Editing an antibody Fv against a Shewanella phage tail tube protein

The target, a phage tail tube protein from Shewanella, or possibly one domain of it: MKSIGEAAIRYNGKQWKTIDNGATLDPGGSERPEQKGAGRVWGFTETTVAPTIEIKIKADADVDIIDLRDIVDATIEFDGRNGQRWMLVNAWTASPPKLDGGVISLTMKAYDCVRV

The starting binder, an antibody Fv: VH: EVQLQQSGPELVQPGASVKISCKTSGYTFEDNINHWVKQSHGKSLEWIGGIGPGKGTASYKQSFKDKATLTVDKSSSTAYMELNSLTSEDSAVYYCATIPYGYWGQGTLVTVSA VL: DILLTQSPAILSVSPGERVSFSCRASQSVSLLLHWFQQRINGSPRLLIEYADRLVSGIPSRFSGSGSGTDFTLTINSVESEDIADYYCQQRFDGLRTFGSGTKLEIK

The predicted pose of the binder on its target:
Amino acid sequence: MKSIGEAAIRYNGKQWKTIDNGATLDPGGSERPEQKGAGRVWGFTETTVAPTIEIKIKADADVDIIDLRDIVDATIEFDGRNGQRWMLVNAWTASPPKLDGGVISLTMKAYDCVRV
Amino acid sequence: EVQLQQSGPELVQPGASVKISCKTSGYTFEDNINHWVKQSHGKSLEWIGGIGPGKGTASYKQSFKDKATLTVDKSSSTAYMELNSLTSEDSAVYYCATIPYGYWGQGTLVTVSA
Amino acid sequence: DILLTQSPAILSVSPGERVSFSCRASQSVSLLLHWFQQRINGSPRLLIEYADRLVSGIPSRFSGSGSGTDFTLTINSVESEDIADYYCQQRFDGLRTFGSGTKLEIK
Repeated sequence: MKSIGEAAIRYNGKQWKTIDNGATLDPGGSERPEQKGAGRVWGFTETTVAPTIEIKIKADADVDIIDLRDIVDATIEFDGRNGQRWMLVNAWTASPPKLDGGVISLTMKAYDCVRV
Repeated sequence: EVQLQQSGPELVQPGASVKISCKTSGYTFEDNINHWVKQSHGKSLEWIGGIGPGKGTASYKQSFKDKATLTVDKSSSTAYMELNSLTSEDSAVYYCATIPYGYWGQGTLVTVSA
Repeated sequence: DILLTQSPAILSVSPGERVSFSCRASQSVSLLLHWFQQRINGSPRLLIEYADRLVSGIPSRFSGSGSGTDFTLTINSVESEDIADYYCQQRFDGLRTFGSGTKLEIK
């Protein structure tokens, strides 16, 4: 659970201006879909789920939504107030960012998510 | 099994262009970033740029922005790097790499002779 | 740009010896420092990622340590197949900088 001002987000070492509670980190991992055979459920097959972050960035004159759209290989740091730090490595913009009400919504995926 | 196969060596004249291919297999092409790396003889490795999944958006080291052009052809699972306006300083082995540098092509030697 | 300085340029050791390779970053790269081996006429091979994580399939005689600006690759007991150039790489700032390399020679 995150609170107002709990997390800082850095893009390649530079902090973004996010709204309060404006970041959601899914570190990814395995999903276990049902494995089907002979008309019954038997065991599991694991599927890797890519790390994902959703970030709400304050739109101001220094933020270019096209630059955000074109991110292809970035380091995203997520600094939690409780001393937990995570990095998404080799992150890219997964879908076109959207500007609404002075806030840019950005979804990124990454190859890996590591605790620092 | 992931494999990256690069096109063969090139001997070219100054001022020419060359296009190097990197055919990949054994992974989902759309989920990976293809990186390109230069290694001049007896020197370290130098990152040129990377080209992302999907629509093939590319990012470049500033010093290569006017030298290299990265493209992808999803239908053949092939990434390309074109080097323009070649000089002797461009003579090097060029590598492609993916799945963050865990898989590398065999390298393509480019020799620019006077 | 972040500079990676590797030292020494050449290490010459006897088989079975412990050897350490140094990589220093000009500013913090946190844990995003990775080590590669390149044998003669070969492509680079990833050994260690995130400073200390041994890549699957790499012999356990290899290990890594450090964070921030100072990093070390160690081979606990050098074997003849370890003759190679060794490079560090950082991925922290969106640029993929490699160090200058250290050549390992076996006496």

Residues are numbered sequentially along each chain, with HC marking the binder's heavy chain and LC its light chain. All structures and changes in binding described here came from computation, not measurement.

The site combined strands with neighbouring loops. In the starting model, the target's loop residue Asp73 lay against HC Ile33, hydrogen-bonded to HC His35 and formed a salt bridge with LC Arg96. The light chain covered the target's strand residues Thr75, Met87, Val89 and Val114, and engaged its Asp112 through LC Tyr50 and LC Arg53. The heavy chain rested on the target's Asp70, Val72, Asn90, Trp92 and Tyr111. Each design was compared with the baseline, the best design up to that point, beginning with this Fv.

1. The binder was modified by HC Ser59 to Asp and HC Pro100 to Ser, and its predicted affinity fell sharply. Ser59, in CDR-H2, had only grazed the target's Val72, whereas Pro100, in CDR-H3, had packed against its Asn90 and Tyr111. The edited Fv could not be placed on the target with confidence. Losing the proline ring may have loosened the loop, or the new carboxylate may have suited this acidic region poorly; the pair could not separate these explanations. Neither edit was kept.

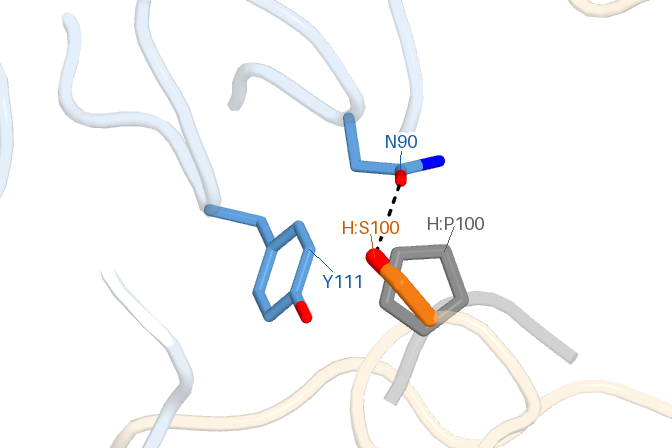
HC Pro100 to Ser beside the target's Asn90 and Tyr111, with the old side chain in gray, the new one in orange and target residues in blue. Only one of the repeated predictions is pictured each time, with dashes for its possible hydrogen bonds; the text goes by what most predictions agree on, which may be fewer bonds.

2. With LC Gly94 to Leu swapped in, the Fv was predicted to be a much weaker binder. This CDR-L3 glycine had lightly touched the target's Asn12 and Asp73, and with leucine no reliable pose emerged. Glycine takes little room and permits backbone angles that other residues resist, so leucine probably crowded or reshaped the loop. The baseline stood.

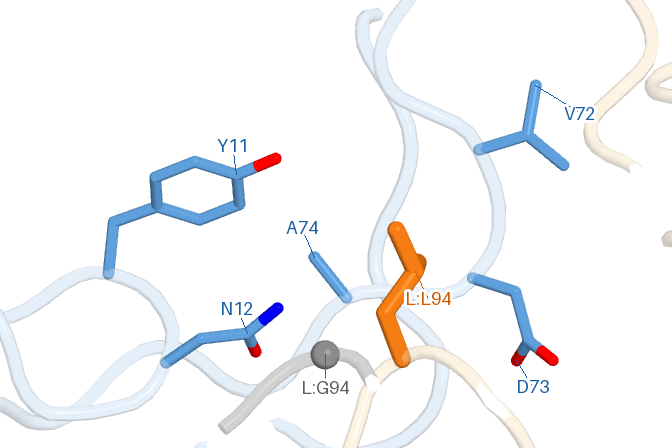
LC Gly94 to Leu near the target's Asn12, Val72 and Asp73.

3. For HC Ile33 to Leu with LC Arg91 to Ile, the model indicated a stronger interface. Leu33, in CDR-H1, kept isoleucine's contact with the target's Asp73 and also reached its Tyr111, packing against it and making a backbone hydrogen bond. Ile91, in CDR-L3, preserved arginine's backbone hydrogen bond to the target's Thr75. The pose shifted: LC Arg96 gained a hydrogen bond to Thr75, while LC Leu32 and LC Phe92 lost their contacts with it and LC Ser30 left the target's Met87. Better shape matching may have contributed, though neither edit could be credited alone. Both entered the baseline.

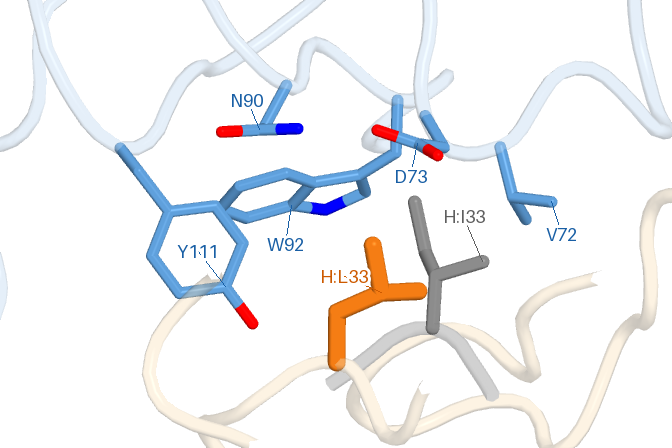
HC Ile33 to Leu among the target's Asp73, Asn90 and Tyr111.

4. Against the baseline, the design with HC Tyr101 to Phe and LC Asp93 to Asn was predicted to be the weaker binder. Neither aromatic residue at HC 101, in CDR-H3, made steady contact, and both residues at LC 93, in CDR-L3, merely brushed the target's Asn12. Yet the pose moved. HC Lys55 gained a salt bridge to the target's Asp70 and some light-chain packing returned, but HC Pro100 left the target's Tyr111 and LC Arg96 lost hydrogen bonds to its Thr75 and Asp73 backbone. The cost seemed to be indirect, and the pair was dropped.

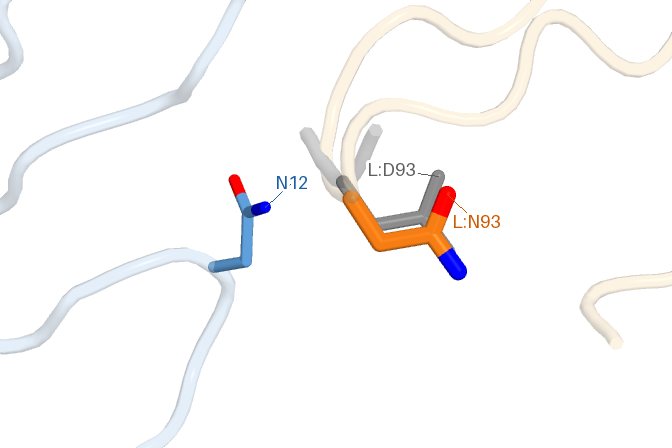
LC Asp93 to Asn beside the target's Asn12.

5. The LC Phe92 to Tyr form of the binder was predicted to grip the target more tightly. In the baseline, this CDR-L3 ring lay on the target's Met87. Tyrosine retained that packing, added contact with the target's Gly13 and hydrogen-bonded to its Glu77. The added hydroxyl was the likely source of the gain, since it gave the carboxylate a partner without sacrificing the ring's fit against methionine. The edit was carried forward.

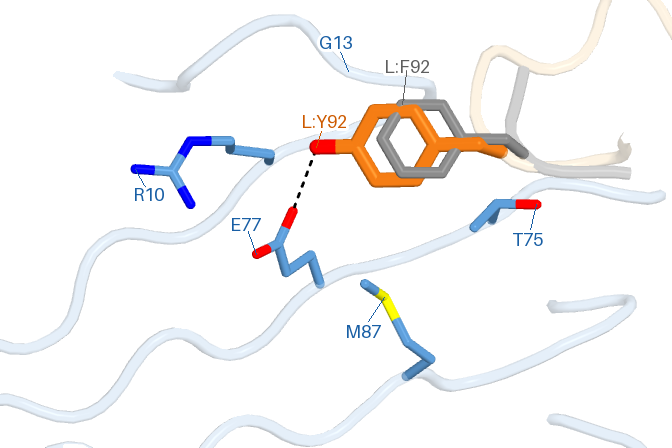
LC Phe92 to Tyr with the target's Gly13, Glu77 and Met87.

6. The next edits were LC Leu32 to Arg and LC Arg96 to Ser, and the predicted hold on the target became far looser. Leu32, in CDR-L1, had packed on the target's Met87. Arg96, in CDR-L3, had held its Asp73 by a salt bridge and a hydrogen bond to the backbone. No dependable pose remained. A charge had been introduced at a hydrophobic patch and another removed from an ion pair, and either could have been responsible. Both edits were discarded.

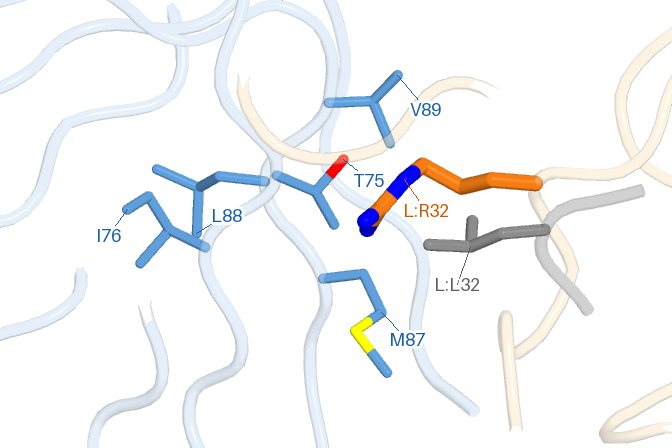
LC Leu32 to Arg, laid onto the earlier design's pose, near the target's Thr75, Met87 and Val89.

7. When the binder was altered by HC Pro100 to Arg and LC Tyr92 to Trp, its computed affinity dropped steeply. Pro100 had rested on the target's Tyr111, and Tyr92 had engaged its Gly13, Met87 and Glu77. The model found no convincing placement for the new design. Both replacements were bulkier, and tryptophan lacked the hydroxyl that had reached Glu77, so either might have spoiled the fit. The baseline was unchanged.

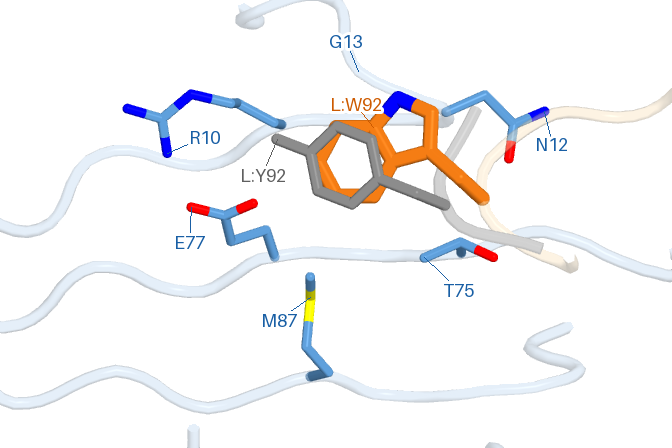
LC Tyr92 to Trp near the target's Gly13, Glu77 and Met87.

8. Swapping in HC Thr57 to Lys and LC Ser30 to Thr gave a stronger predicted binder. Like threonine, Lys57 in CDR-H2 packed on the target's Asp70 and Val72, but it also formed a salt bridge with Asp70. Lysine suits such a spot because its hydrocarbon stem can lie on a surface while its amine reaches an acid. LC 30, in CDR-L1, skimmed the target's Arg85, Met87 and Val116 both before and after. The contacts pointed to the lysine, although it was not tested alone. Both edits joined the baseline.

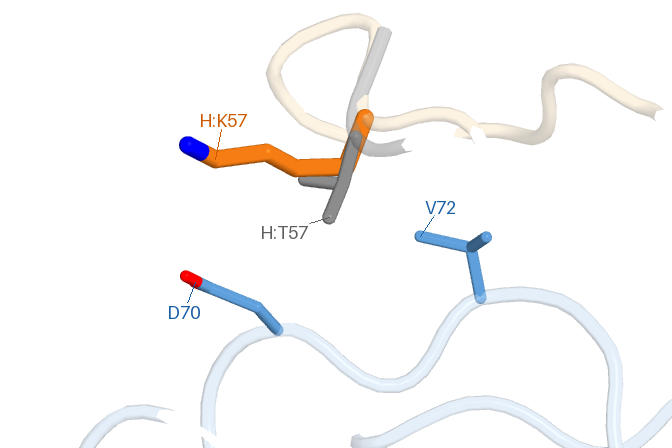
HC Thr57 to Lys with the target's Asp70 and Val72.

9. According to the model, HC Tyr101 to Phe with LC Arg96 to Lys strengthened the interface. HC 101 again had no steady contact, and Lys96 preserved arginine's salt bridge to the target's Asp73. Elsewhere, HC Tyr103 settled on the target's Gly39, while LC Arg53 came close to the like-charged Arg40 of the target. These changes did not clearly explain the gain. Phe101 had also appeared in design 4, so its effect evidently depended on context or was outweighed by its partner's. This design became the baseline.

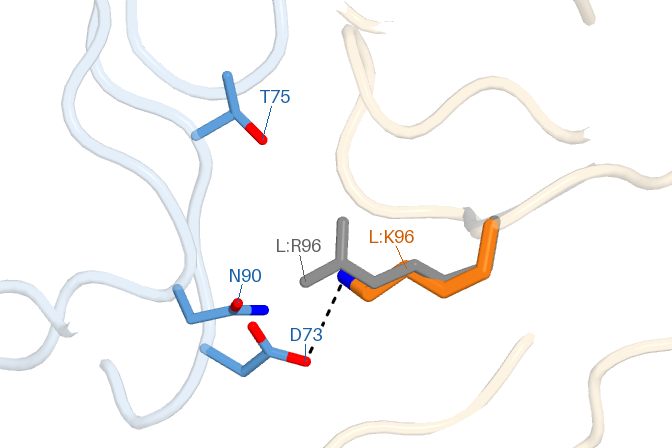
LC Arg96 to Lys near the target's Asp73, Thr75 and Asn90.

10. Relative to the baseline, the design with HC Thr28 to Asp and HC Gly52 to Leu was predicted to bind about equally well. In CDR-H1, Thr28 had made no steady contact, and aspartate only grazed the target's Gly43. In CDR-H2, Gly52 had scarcely reached the target's Val72, whereas leucine packed on both Val72 and Trp92. HC Lys55 gained contact with Val72 and hydrogen bonds to the target's backbone at Arg69 and Thr93, but HC Tyr103 left Gly39. Gains and losses may have cancelled, and neither edit was adopted.

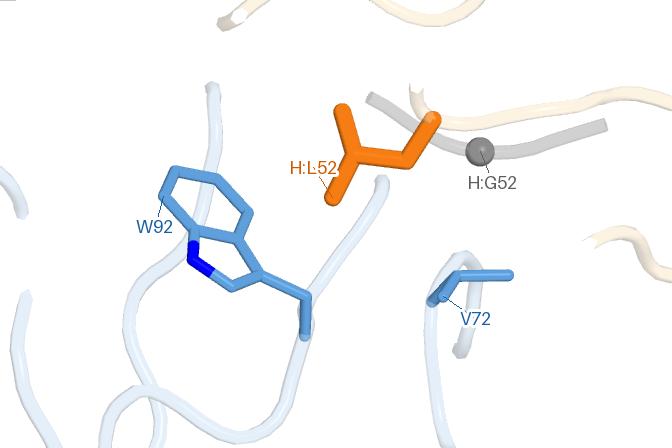
HC Gly52 to Leu with the target's Val72 and Trp92.

11. The form carrying HC Ile99 to Thr and LC Gly94 to Leu gripped the target far less tightly in the prediction. Thr99, in CDR-H3, packed on the target's Asn90 and Tyr111 as isoleucine had. Leu94 brushed the target's Val72 and Asp73 in place of Asn12 and Thr75. Some packing was gained elsewhere, but LC Tyr92 lost its packing on the target's Gly13, HC Lys57 on Asp70 and LC Thr30 on Val116. Design 2 made the leucine the likelier cause. The pair was set aside.

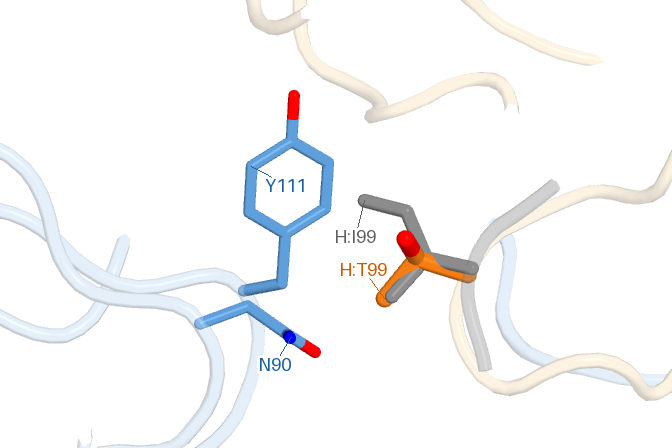
HC Ile99 to Thr beside the target's Asn90 and Tyr111.

12. The edit was HC Ile99 to Thr alone, and the predicted hold was neither appreciably tighter nor looser. Threonine, branched at the same carbon as isoleucine, maintained the packing on the target's Asn90 and Tyr111. This tolerance further implicated LC Leu94 in the result of design 11. The baseline retained isoleucine.

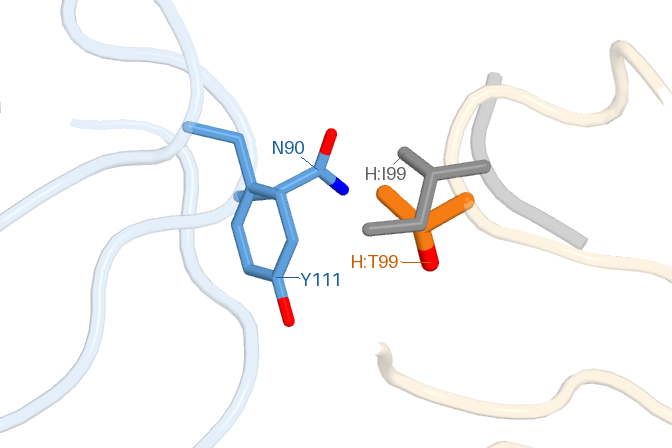
HC Ile99 to Thr with the target's Asn90 and Tyr111.

13. The binder was modified through HC Asp31 to Glu and HC Gly52 to Leu, and its predicted affinity held roughly steady. Asp31, in CDR-H1, had made a backbone hydrogen bond with the target's Tyr111; glutamate had no lasting contact. Leu52 again covered the target's Val72 and Trp92, and HC Lys55 made the same gains as in design 10. However, HC Lys57 lost its salt bridge to Asp70 and HC Tyr103 left Gly39. The trade appeared even, and the baseline stood.

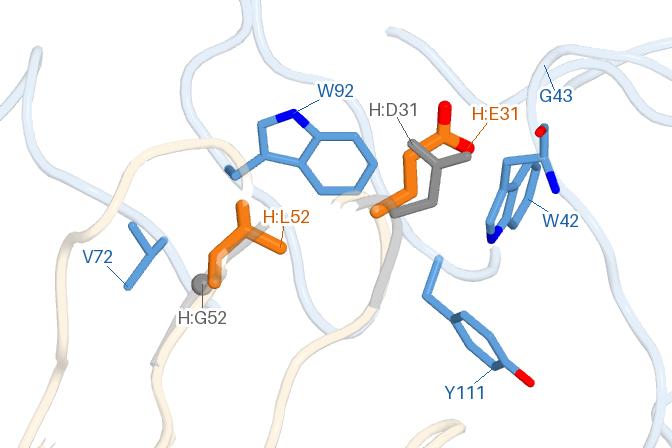
HC Asp31 to Glu and HC Gly52 to Leu with the target's Val72, Trp92 and Tyr111.

14. With LC Glu49 to Lys and LC Leu54 to Ile swapped in, the Fv was expected to bind much like the baseline. The framework residue Glu49 had formed a salt bridge with the target's Arg40, whereas lysine made no steady contact. LC 54, in CDR-L2, had none with either side chain. HC Tyr103 lost its packing on Gly39, but LC Arg53 was also no longer close to Arg40. Relief of that repulsion may have offset the lost bridge, or the bridge may have been worth little. Neither edit was kept.

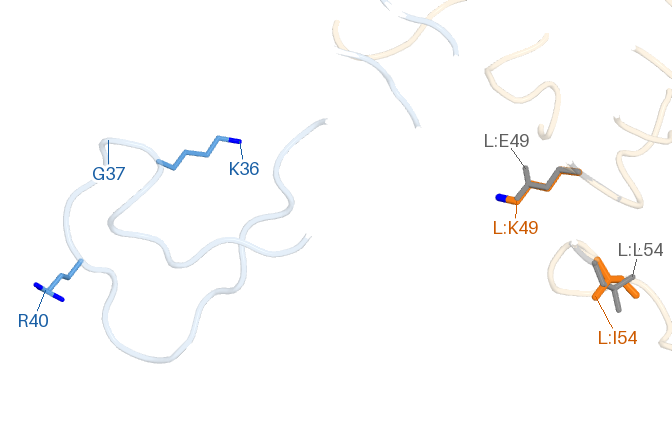
LC Glu49 to Lys and LC Leu54 to Ile with the target's Lys36, Gly37 and Arg40.

15. The model indicated that HC Pro100 to Asn weakened the interface. In this baseline, proline only lightly touched the target's Gly39 and Arg40; asparagine instead grazed its Val89 and Asn90. HC Tyr103 lost Gly39, and LC Glu49 and LC Arg53 both parted from Arg40. The same losses had been tolerated in design 14, so they explained little. More plausibly, proline helped by constraining CDR-H3, which would also fit designs 1 and 7. Proline stayed.

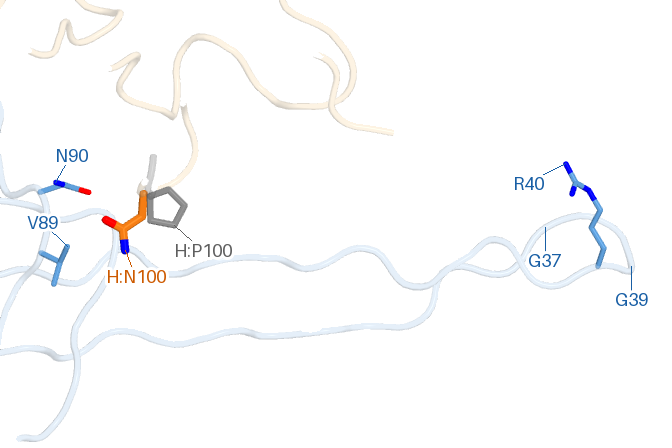
HC Pro100 to Asn among the target's Gly39, Arg40, Val89 and Asn90.

16. Compared with the baseline, the HC Gly52 to Leu design was probably an equally good binder by prediction. Leucine once more turned a glancing contact with the target's Val72 into packing on Val72 and Trp92, and HC Lys55 gained its contacts with Arg69, Val72 and Thr93. The Lys57 salt bridge to Asp70 and the Tyr103 contact with Gly39 were lost. Filling this space apparently rearranged the interface without improving it, and the edit was not adopted.

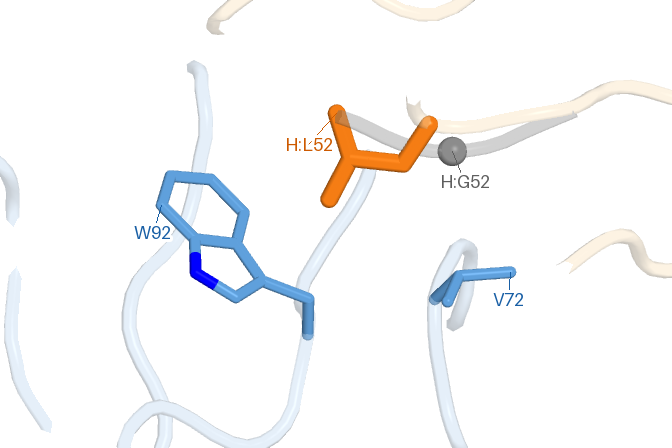
HC Gly52 to Leu beside the target's Val72 and Trp92.

The best design overall was design 9, which had a confidently modelled interface and was predicted to bind far better than the starting Fv. It carried Leu33, Lys57 and Phe101 in the HC, and Thr30, Ile91, Tyr92 and Lys96 in the LC.

Its sequence was: VH: EVQLQQSGPELVQPGASVKISCKTSGYTFEDNLNHWVKQSHGKSLEWIGGIGPGKGKASYKQSFKDKATLTVDKSSSTAYMELNSLTSEDSAVYYCATIPFGYWGQGTLVTVSA VL: DILLTQSPAILSVSPGERVSFSCRASQSVTLLLHWFQQRINGSPRLLIEYADRLVSGIPSRFSGSGSGTDFTLTINSVESEDIADYYCQQIYDGLKTFGSGTKLEIK

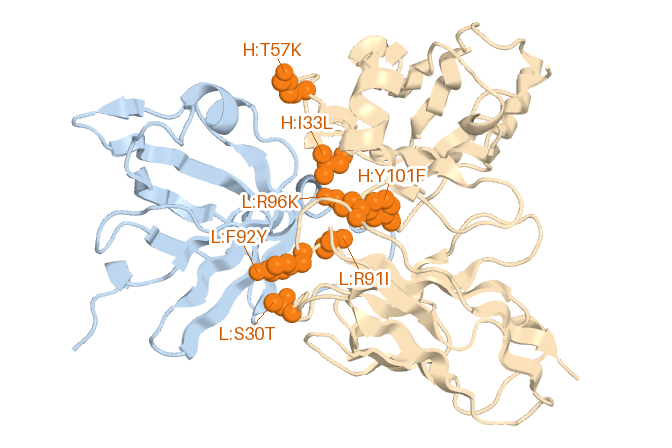
The whole final complex, with the target in pale blue, the binder in pale orange and the side chains that differ from the start as orange spheres.

The predictions favored a binder that met the target's acids with cations or hydrogen-bond donors: lysine at LC 96 for Asp73, lysine at HC 57 for Asp70, tyrosine at LC 92 for Glu77, and LC Tyr50 and Arg53, never varied, for Asp112. Between these, they favored nonpolar packing, with LC Leu32 and Tyr92 on the target's Met87, LC Ile91 and Tyr50 on its Val89, and HC Leu33 on its Asn90 and Tyr111, where HC 99 could be isoleucine or threonine. Several of these preferences rested on paired edits.

The predictions argued against leucine in place of LC Gly94 and against replacing HC Pro100, both probably important to loop shape. Less certainly, they disfavored tryptophan at LC 92, a charge at LC 32 and loss of the cation at LC 96. Extra bulk at HC 52 brought no predicted benefit, so new contacts were best judged together with those they displaced.